# Substitutions in a minibinder against a DNA-binding response regulator

The target is a DNA-binding response regulator. Its site is a largely hydrophobic helical surface, flanked by loops and acidic side chains.

Target sequence: MTKIPNFMQKEIDILIVEDETLLAMGMKCILNDFNYNVSGIETTGKNAIEHVKRNQPDLILMDIHLKDSMNGIETAKYIWQYYKIPIIFLTSYGDSKTVKEAMICEPYAYLLKPCRDEEIRATIETTIHKHNYFFKNKEIIGKEKNTKTIFLEDNFSFDKLKGILYKEGKALKLTGNEVKLIQLLSDYPKEPVNFNYISTYIWREEAYDLAKLRTLIYRLKIKIGSNLIENVFELGYKLKIK

Starting 64-residue minibinder: MPTDKEVVKLVFEVLEKNKNSGGKSPEGLSAREYIKSLLRRYWQRYLTKTELFRKLEELREKLQ

Backbone model:
């Protein structure tokens, strides 16, 4: 009996996020010729996120410039935060400023539009290999030591993998909502996270009361004896990174 | 100069005509395979959008 192969042996599902449908259709043809499955073509960041919720593709080709209220960089941040799906950005010649902004997302790769068929294939294979290697190492290391620790002011550190906040090496007892708050903010270490975004992440409610969020932040501050969270007026909250 | 939407509409129109006719394109390719080759050439910048549109119109006429 043939053993069911791992992820690398099954058909790989790829989402294309590109606002020019003709280009996306051309890319789909190339991907299909390499025996990749195209799980869909989406033209907006919102639709890309909804597609990911329903289908959970193995990889996303994402135009860095989506002409929607939620651009490609913002879309990639959200998808990585909640779904950990690897993203390859599609970029045009001369986009150096936008590429610098996208590096904050730490994407697996960039592809120039257009590029040769073999570049597409090689980049996808490399990306999937890196992604699988990263998660295998994370599982092994997570059994023996912390990885992805973020260092905060006042000798605090947060283990993003385990969801544990430390002060001077001692683990602190936090509630589930306190952990969710710090974990979300730690994924955006240099920028504020929007108030509604935080509330939706923590409470998963359509209607949210910002007073609940302020109360949570206050209780955390009192519990840990330090203010690790900065209010960025009108924009949101961020962690105070060392 | 045709819009992205106009060309996409024509692609689906030609595919539907081919489905109903069972016809073949010139050069021994199925109409479906020919359309895929045109879309690939557009992605690779070997065709402009106007050239793609014109080739699709020609194929539509041949499928009648």
């Amino acid at each position: 009996m043939t053993k069911i192969p791992n992820f690398m042996q099954k058909e790989i599902d790829i989402l294309i996020v590109e606002d020019e449908t003709l280009l996306a259709m051309g890319m789909k043809c190339i991907l299909n010729d390499f025996n990749y499955n195209v799980s869909g073509i989406e033209t907006t960041g919102k639709n890309a996120i909804e597609h990911v919720k329903r289908n959970q593709p193995d990889l996303i080709l994402m135009d860095i410039h989506l002409k929607d209220s939620m651009n490609g960089i913002e879309t990639a941040k959200y998808i990585w935060q909640y779904y950990k799906i690897p993203i390859i950005f599609l970029t045009s010649y001369g986009d150096s400023k936008t590429v610098k902004e996208a590096m904050i997302c730490e994407p697996y790769a960039y592809l120039l539009k257009p590029c040769r068929d073999e570049e597409i294939r090689a980049t996808i294979e490399t990306t999937i290999h890196k992604h699988n290697y990263f998660f295998k190492n994370k599982e092994i290391i997570g059994k023996e030591k912390n990885t992805k620790t973020i260092f905060l002011e006042d000798n605090f550190s947060f283990d993003k993998l385990k969801g544990i906040l430390y002060k001077e090496g001692k683990a602190l007892k936090l509630t589930g909502n306190e952990v969710k708050l710090i974990q979300l903010l730690s994924d955006y270490p240099k920028e504020p996270v929007n108030f509604n975004y935080i509330s939706t992440y923590i409470w998963r409610e359509e209607a949210y009361d910002l007073a609940k969020l302020r109360t949570l932040i206050y209780r955390l501050k009192i519990k840990i004896g330090s203010n690790l969270i900065e209010n960025v007026f009108e924009l949101g909250y961020k962690l105070k990174i060392k | 100069m045709p819009t992205d939407k106009e060309v996409v509409k024509l692609v689906f129109e030609v595919l539907e005509k081919n489905k109903n006719s069972g016809g073949k394109s010139p050069e021994g390719l199925s109409a479906r395979e020919y359309i895929k080759s045109l879309l690939r050439r557009y992605w690779q910048r070997y065709l402009t959008k106007t050239e793609l549109f014109r080739k699709l119109e020609e194929l539509r006429e041949k499928l009648q």

The site centres on the target helix from Thr21 to Asp33, with Glu20 just before it and the stretch from Lys113 to Ile120 alongside. All structures and changes in binding described here are computed from modelled interfaces, not measured. Each design is made from, and compared with, the best so far, called the working design.

## The edge of helix 1

F12D is predicted to be damaging. Binder Phe12 only grazes target Met25, and aspartate makes no lasting contact. Binder Val8 also loses target Thr21 and Leu22, and binder Trp43 loses target Gly26, suggesting that a charge here unsettles the surrounding packing.

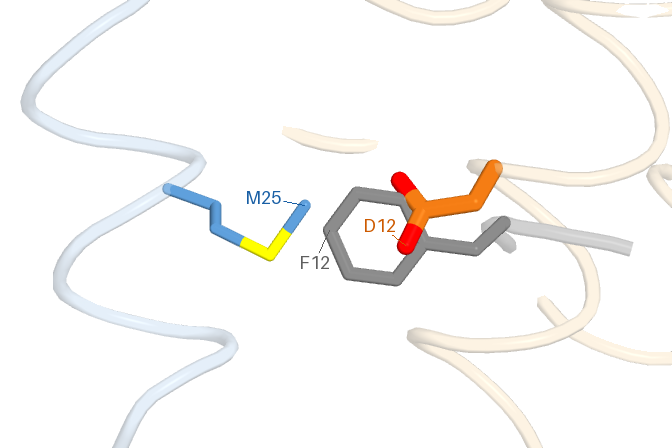
F12D beside target Met25, with the old side chain in gray, the new one in orange and the target in blue. Here and below, any dashes link polar atoms that lie close in one sampled model; the text goes by what most predictions agree on, which may be fewer bonds.

## Helix 2 and the target's aspartates

Together, R40M and Q44M are predicted to be severely damaging. Binder Arg40 lies against target Ile30 and forms salt bridges with Asp33 and Asp117, while binder Gln44 hydrogen-bonds to Asp117. Methionines cannot replace these polar interactions, a plausible cause, although the variant has no reliable pose to inspect.

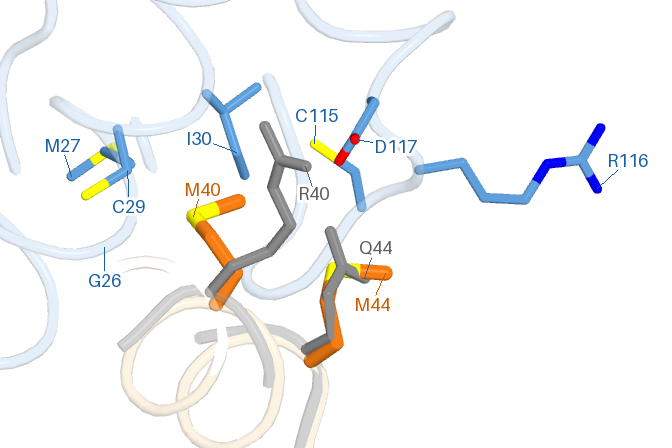
R40M and Q44M, laid onto the earlier pose, near target Cys29, Ile30 and Asp117.

Q44R is predicted to be strongly advantageous. The hydrogen bond to target Asp117 becomes a salt bridge, which probably suits this acidic edge better. Binder Arg40 gives up Asp117 and gains target Cys29, binder Asp4 gains packing against target Glu20 and Thr21, and binder Trp43 loses target Pro114. This becomes the working design.

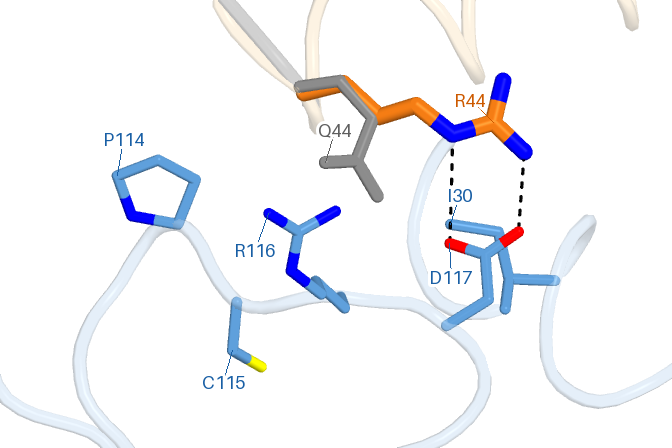
Q44R with target Ile30 and Pro114 through Asp117.

For V8H with R40H, the prediction is severe damage. In the working design, binder Val8 rests on target Thr21, Leu22 and Met25, and binder Arg40 pairs with target Asp33. Histidine is bulkier and more polar than valine, and shorter than arginine and mostly uncharged. Either mismatch could matter, but the variant cannot be placed with confidence.

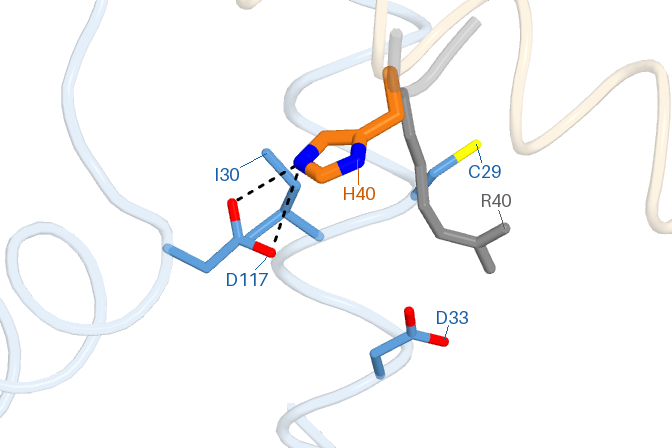
R40H near target Cys29, Ile30, Asp33 and Asp117.

The design combining R40K and L52I is predicted to be advantageous. Binder Lys40 preserves the contacts with target Cys29, Ile30 and Asp33, while Ile52, on binder helix 3, still meets target Leu22. That leucine gains binder Leu39 as a neighbour and loses binder Lys49. These small shifts do not clearly explain the gain or assign it to either substitution. Both join Q44R in the working design.

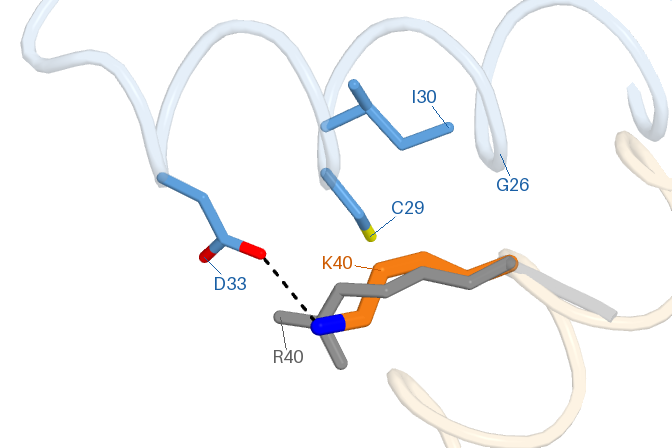
R40K with target Gly26, Cys29, Ile30 and Asp33.

## Along the target helix, from Glu20 to Asp33

Pairing D4P with K36R is predicted to be damaging. Binder Asp4, on helix 1, sits near the like charge of target Glu20 but hydrogen-bonds to the backbone of target Thr21 and Leu22. Proline forfeits those bonds. On helix 2, Arg36 adds a hydrogen bond to the target's Cys29 backbone and a salt bridge with Asp33, apparently too little compensation. Binder Leu39 and Ile52 also leave Leu22, and the working design's salt bridge from binder Lys49 to Glu20 breaks.

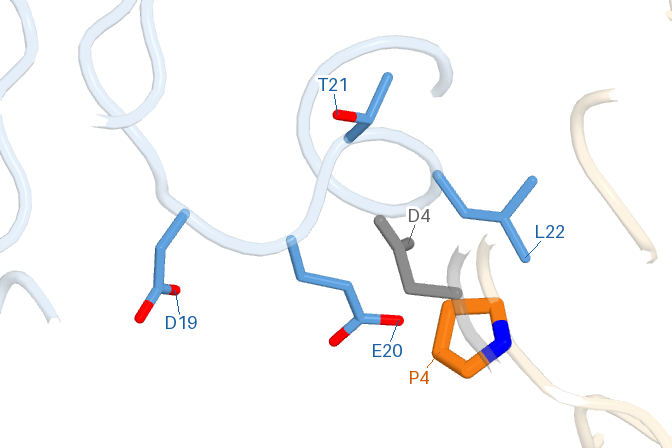
D4P beside target Asp19 through Leu22.

Severe damage is predicted for D4H with Y42I. Binder His4 keeps the backbone bond to target Thr21 but not to Leu22. Binder Tyr42, on helix 2, hydrogen-bonds to target Glu20 and covers Leu22 and Leu23, whereas isoleucine reaches only Leu22. The Lys49 bridge and the Leu22 contacts of binder Leu39 and Ile52 again disappear, so the cost may be shared.

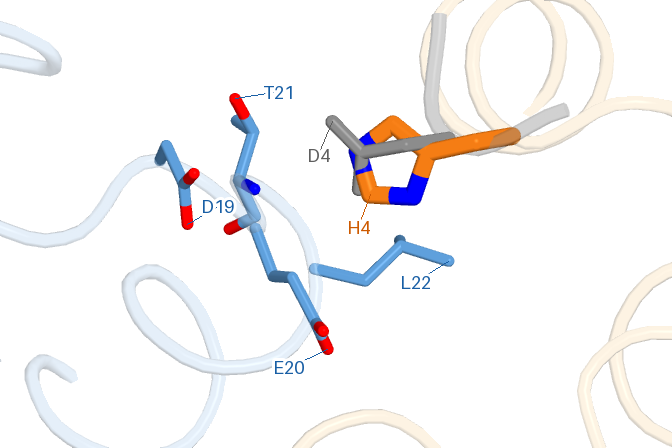
D4H beside target Asp19 through Leu22.

D4P with V11T is predicted to be highly damaging. Proline again removes the backbone bonds, and the Lys49 bridge is lost. Binder Val11, on helix 1, sits against target Met25, which the more polar threonine scarcely reaches. New contacts outside the site, from binder Arg44 to target Tyr188 and Tyr197 and from binder Tyr46 to target Val193, do not appear to compensate.

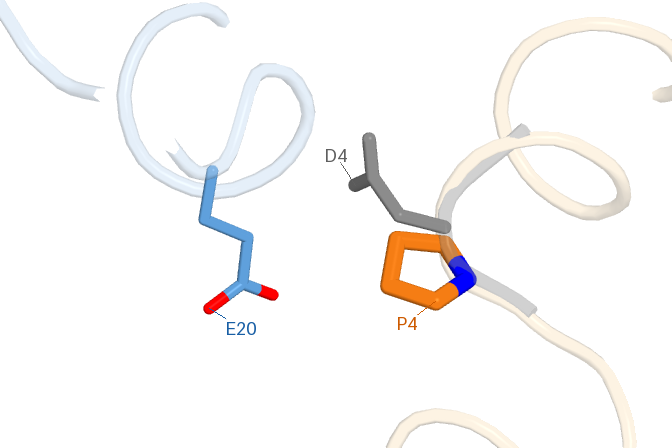
D4P near target Glu20, with the old binder laid onto the new pose.

The combination of V8A and L39K is severely damaging in the prediction. Binder Val8 and Leu39, from helices 1 and 2, both cover target Leu22 and Met25. Shrinking one and charging the other would plausibly spoil this hydrophobic patch, though no dependable pose is available to confirm it.

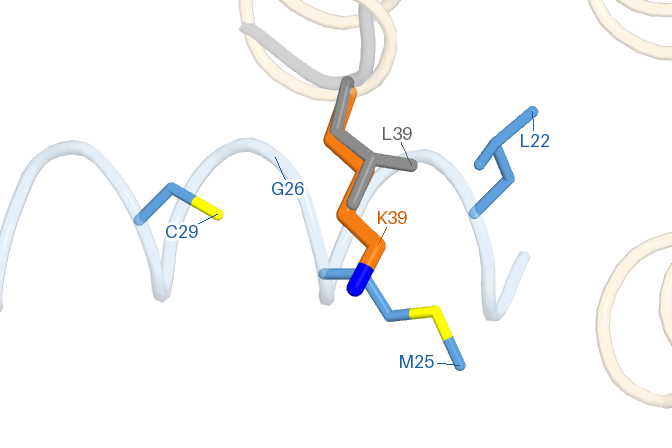
L39K with target Leu22, Met25, Gly26 and Cys29.

Y42Q alone is predicted to be strongly damaging. Glutamine still touches target Leu22 and Leu23 but loses the hydrogen bond and packing with Glu20. Binder Lys49 and Ile52 lose their contacts too. As isoleucine also fails to reach Glu20, tyrosine's long ring and terminal hydroxyl seem well matched to this spot.

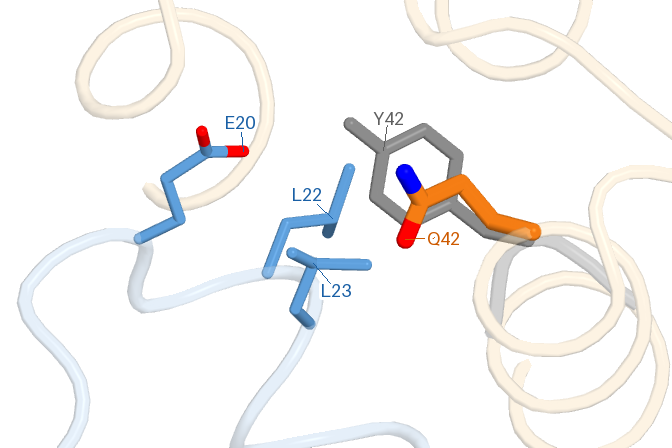
Y42Q with target Glu20, Leu22 and Leu23.

A design carrying D4K and R45M is predicted to be damaging. Binder Lys4 turns the repulsion with target Glu20 into a salt bridge, but the backbone bonds go, as do the contacts of binder Lys49 and Ile52. In the binder's loop, Met45 meets target Pro114 as arginine does. The trade at position 4 looks unfavorable, though neither substitution is isolated.

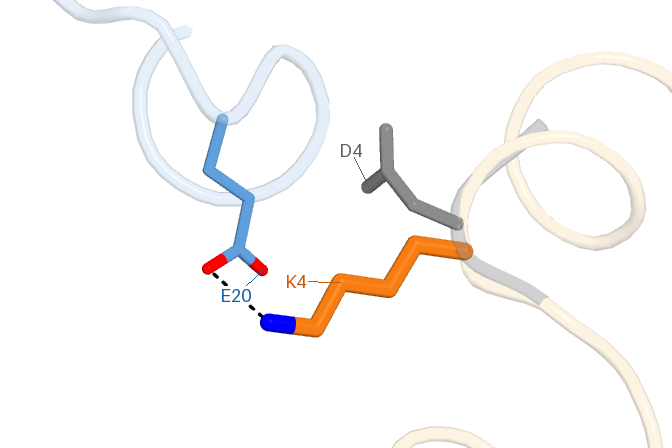
D4K near target Glu20, with the old binder laid onto the new pose.

By itself, K36R is predicted to be tolerated, with essentially no change. Arginine keeps lysine's packing on target Cys29 and again bonds to its backbone and to Asp33. Added polar contacts thus need not help, and the earlier damage from D4P with K36R probably stems from the proline. The working design keeps Lys36.

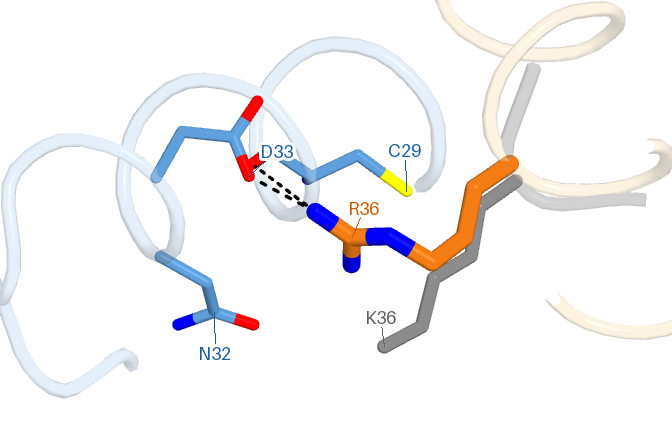
K36R with target Cys29, Asn32 and Asp33.

When D4Y accompanies Y42I, the predicted damage is severe. Both new side chains touch only target Leu22. The hydrogen bonds to the target backbone and Glu20 vanish, along with the contacts of binder Lys49 and Ile52, suggesting that hydrophobic contact cannot replace this polar network.

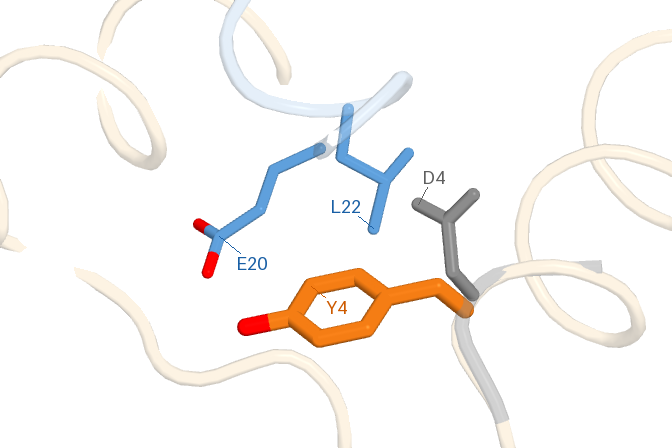
D4Y near target Glu20 and Leu22, with the old binder laid onto the new pose.

## The hydrophobic centre and the Pro114 loop

L39Y with R45K is predicted to be highly damaging. Binder position 39 retains target Leu22, Met25 and Cys29, and position 45 retains Pro114. However, binder Val8 loses target Thr21 and Leu22, binder Asp4 shifts its packing from Glu20 to Leu22, and binder Lys49 gains Leu22. The larger ring may crowd the patch, but the contacts leave the cause uncertain.

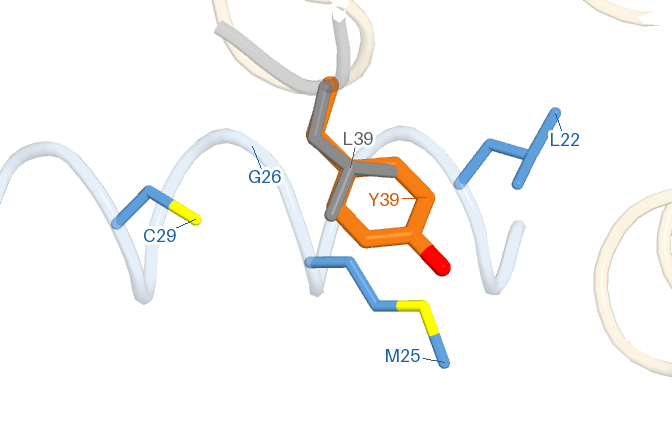
L39Y with target Leu22, Met25, Gly26 and Cys29.

Predicted binding is about unchanged by W43F, a tolerated substitution on helix 2. Like tryptophan, phenylalanine fills the pocket of target Leu23, Gly26, Met27, Ile30 and Ile120, while exchanging Lys113 and Pro114 for Cys115. A smaller aromatic ring apparently suffices. The working design retains Trp43.

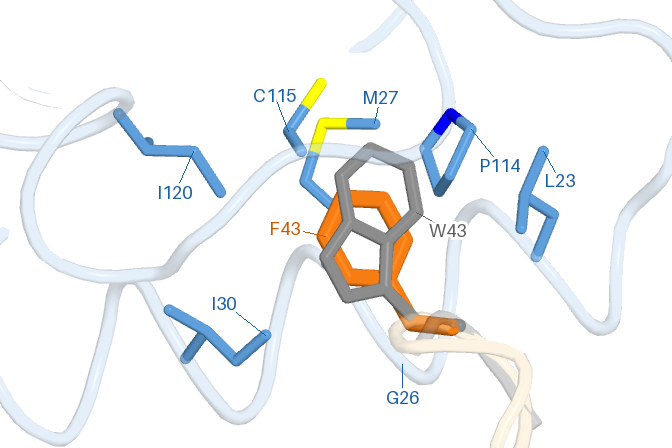
W43F among target Leu23, Gly26, Met27, Ile30, Pro114, Cys115 and Ile120.

## The whole interface

The best design carries R40K, Q44R and L52I. Its interface is modelled with confidence, and its predicted binding is far better than the start's.

Final sequence: MPTDKEVVKLVFEVLEKNKNSGGKSPEGLSAREYIKSLLKRYWRRYLTKTEIFRKLEELREKLQ

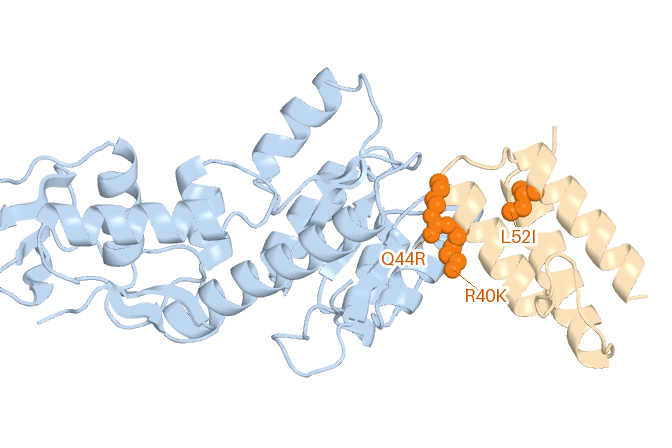
The final complex, with the target pale blue, the binder pale orange and the substituted side chains as orange spheres.

The predictions favor a hydrophobic centre with polar anchors on either side. Binder Val7, Val8, Val11, Phe12, Leu39 and Ile52 cover target Leu22 and Met25, while tryptophan or phenylalanine at 43 fills the neighbouring pocket. On one side, positive residues at binder positions 40 and 44 meet target Asp33 and Asp117, with Arg44 the clearest single gain. On the other, binder Asp4 bonds to the target backbone, and binder Tyr42 and Lys49 engage Glu20.

The predictions disfavor aspartate at 12 and replacing Tyr42. On the less direct evidence of paired substitutions, they also disfavor removing the positive charge at 40, disturbing the aliphatic packing at 8 and 39, and sacrificing Asp4's backbone bonds, even to relieve an apparent charge clash.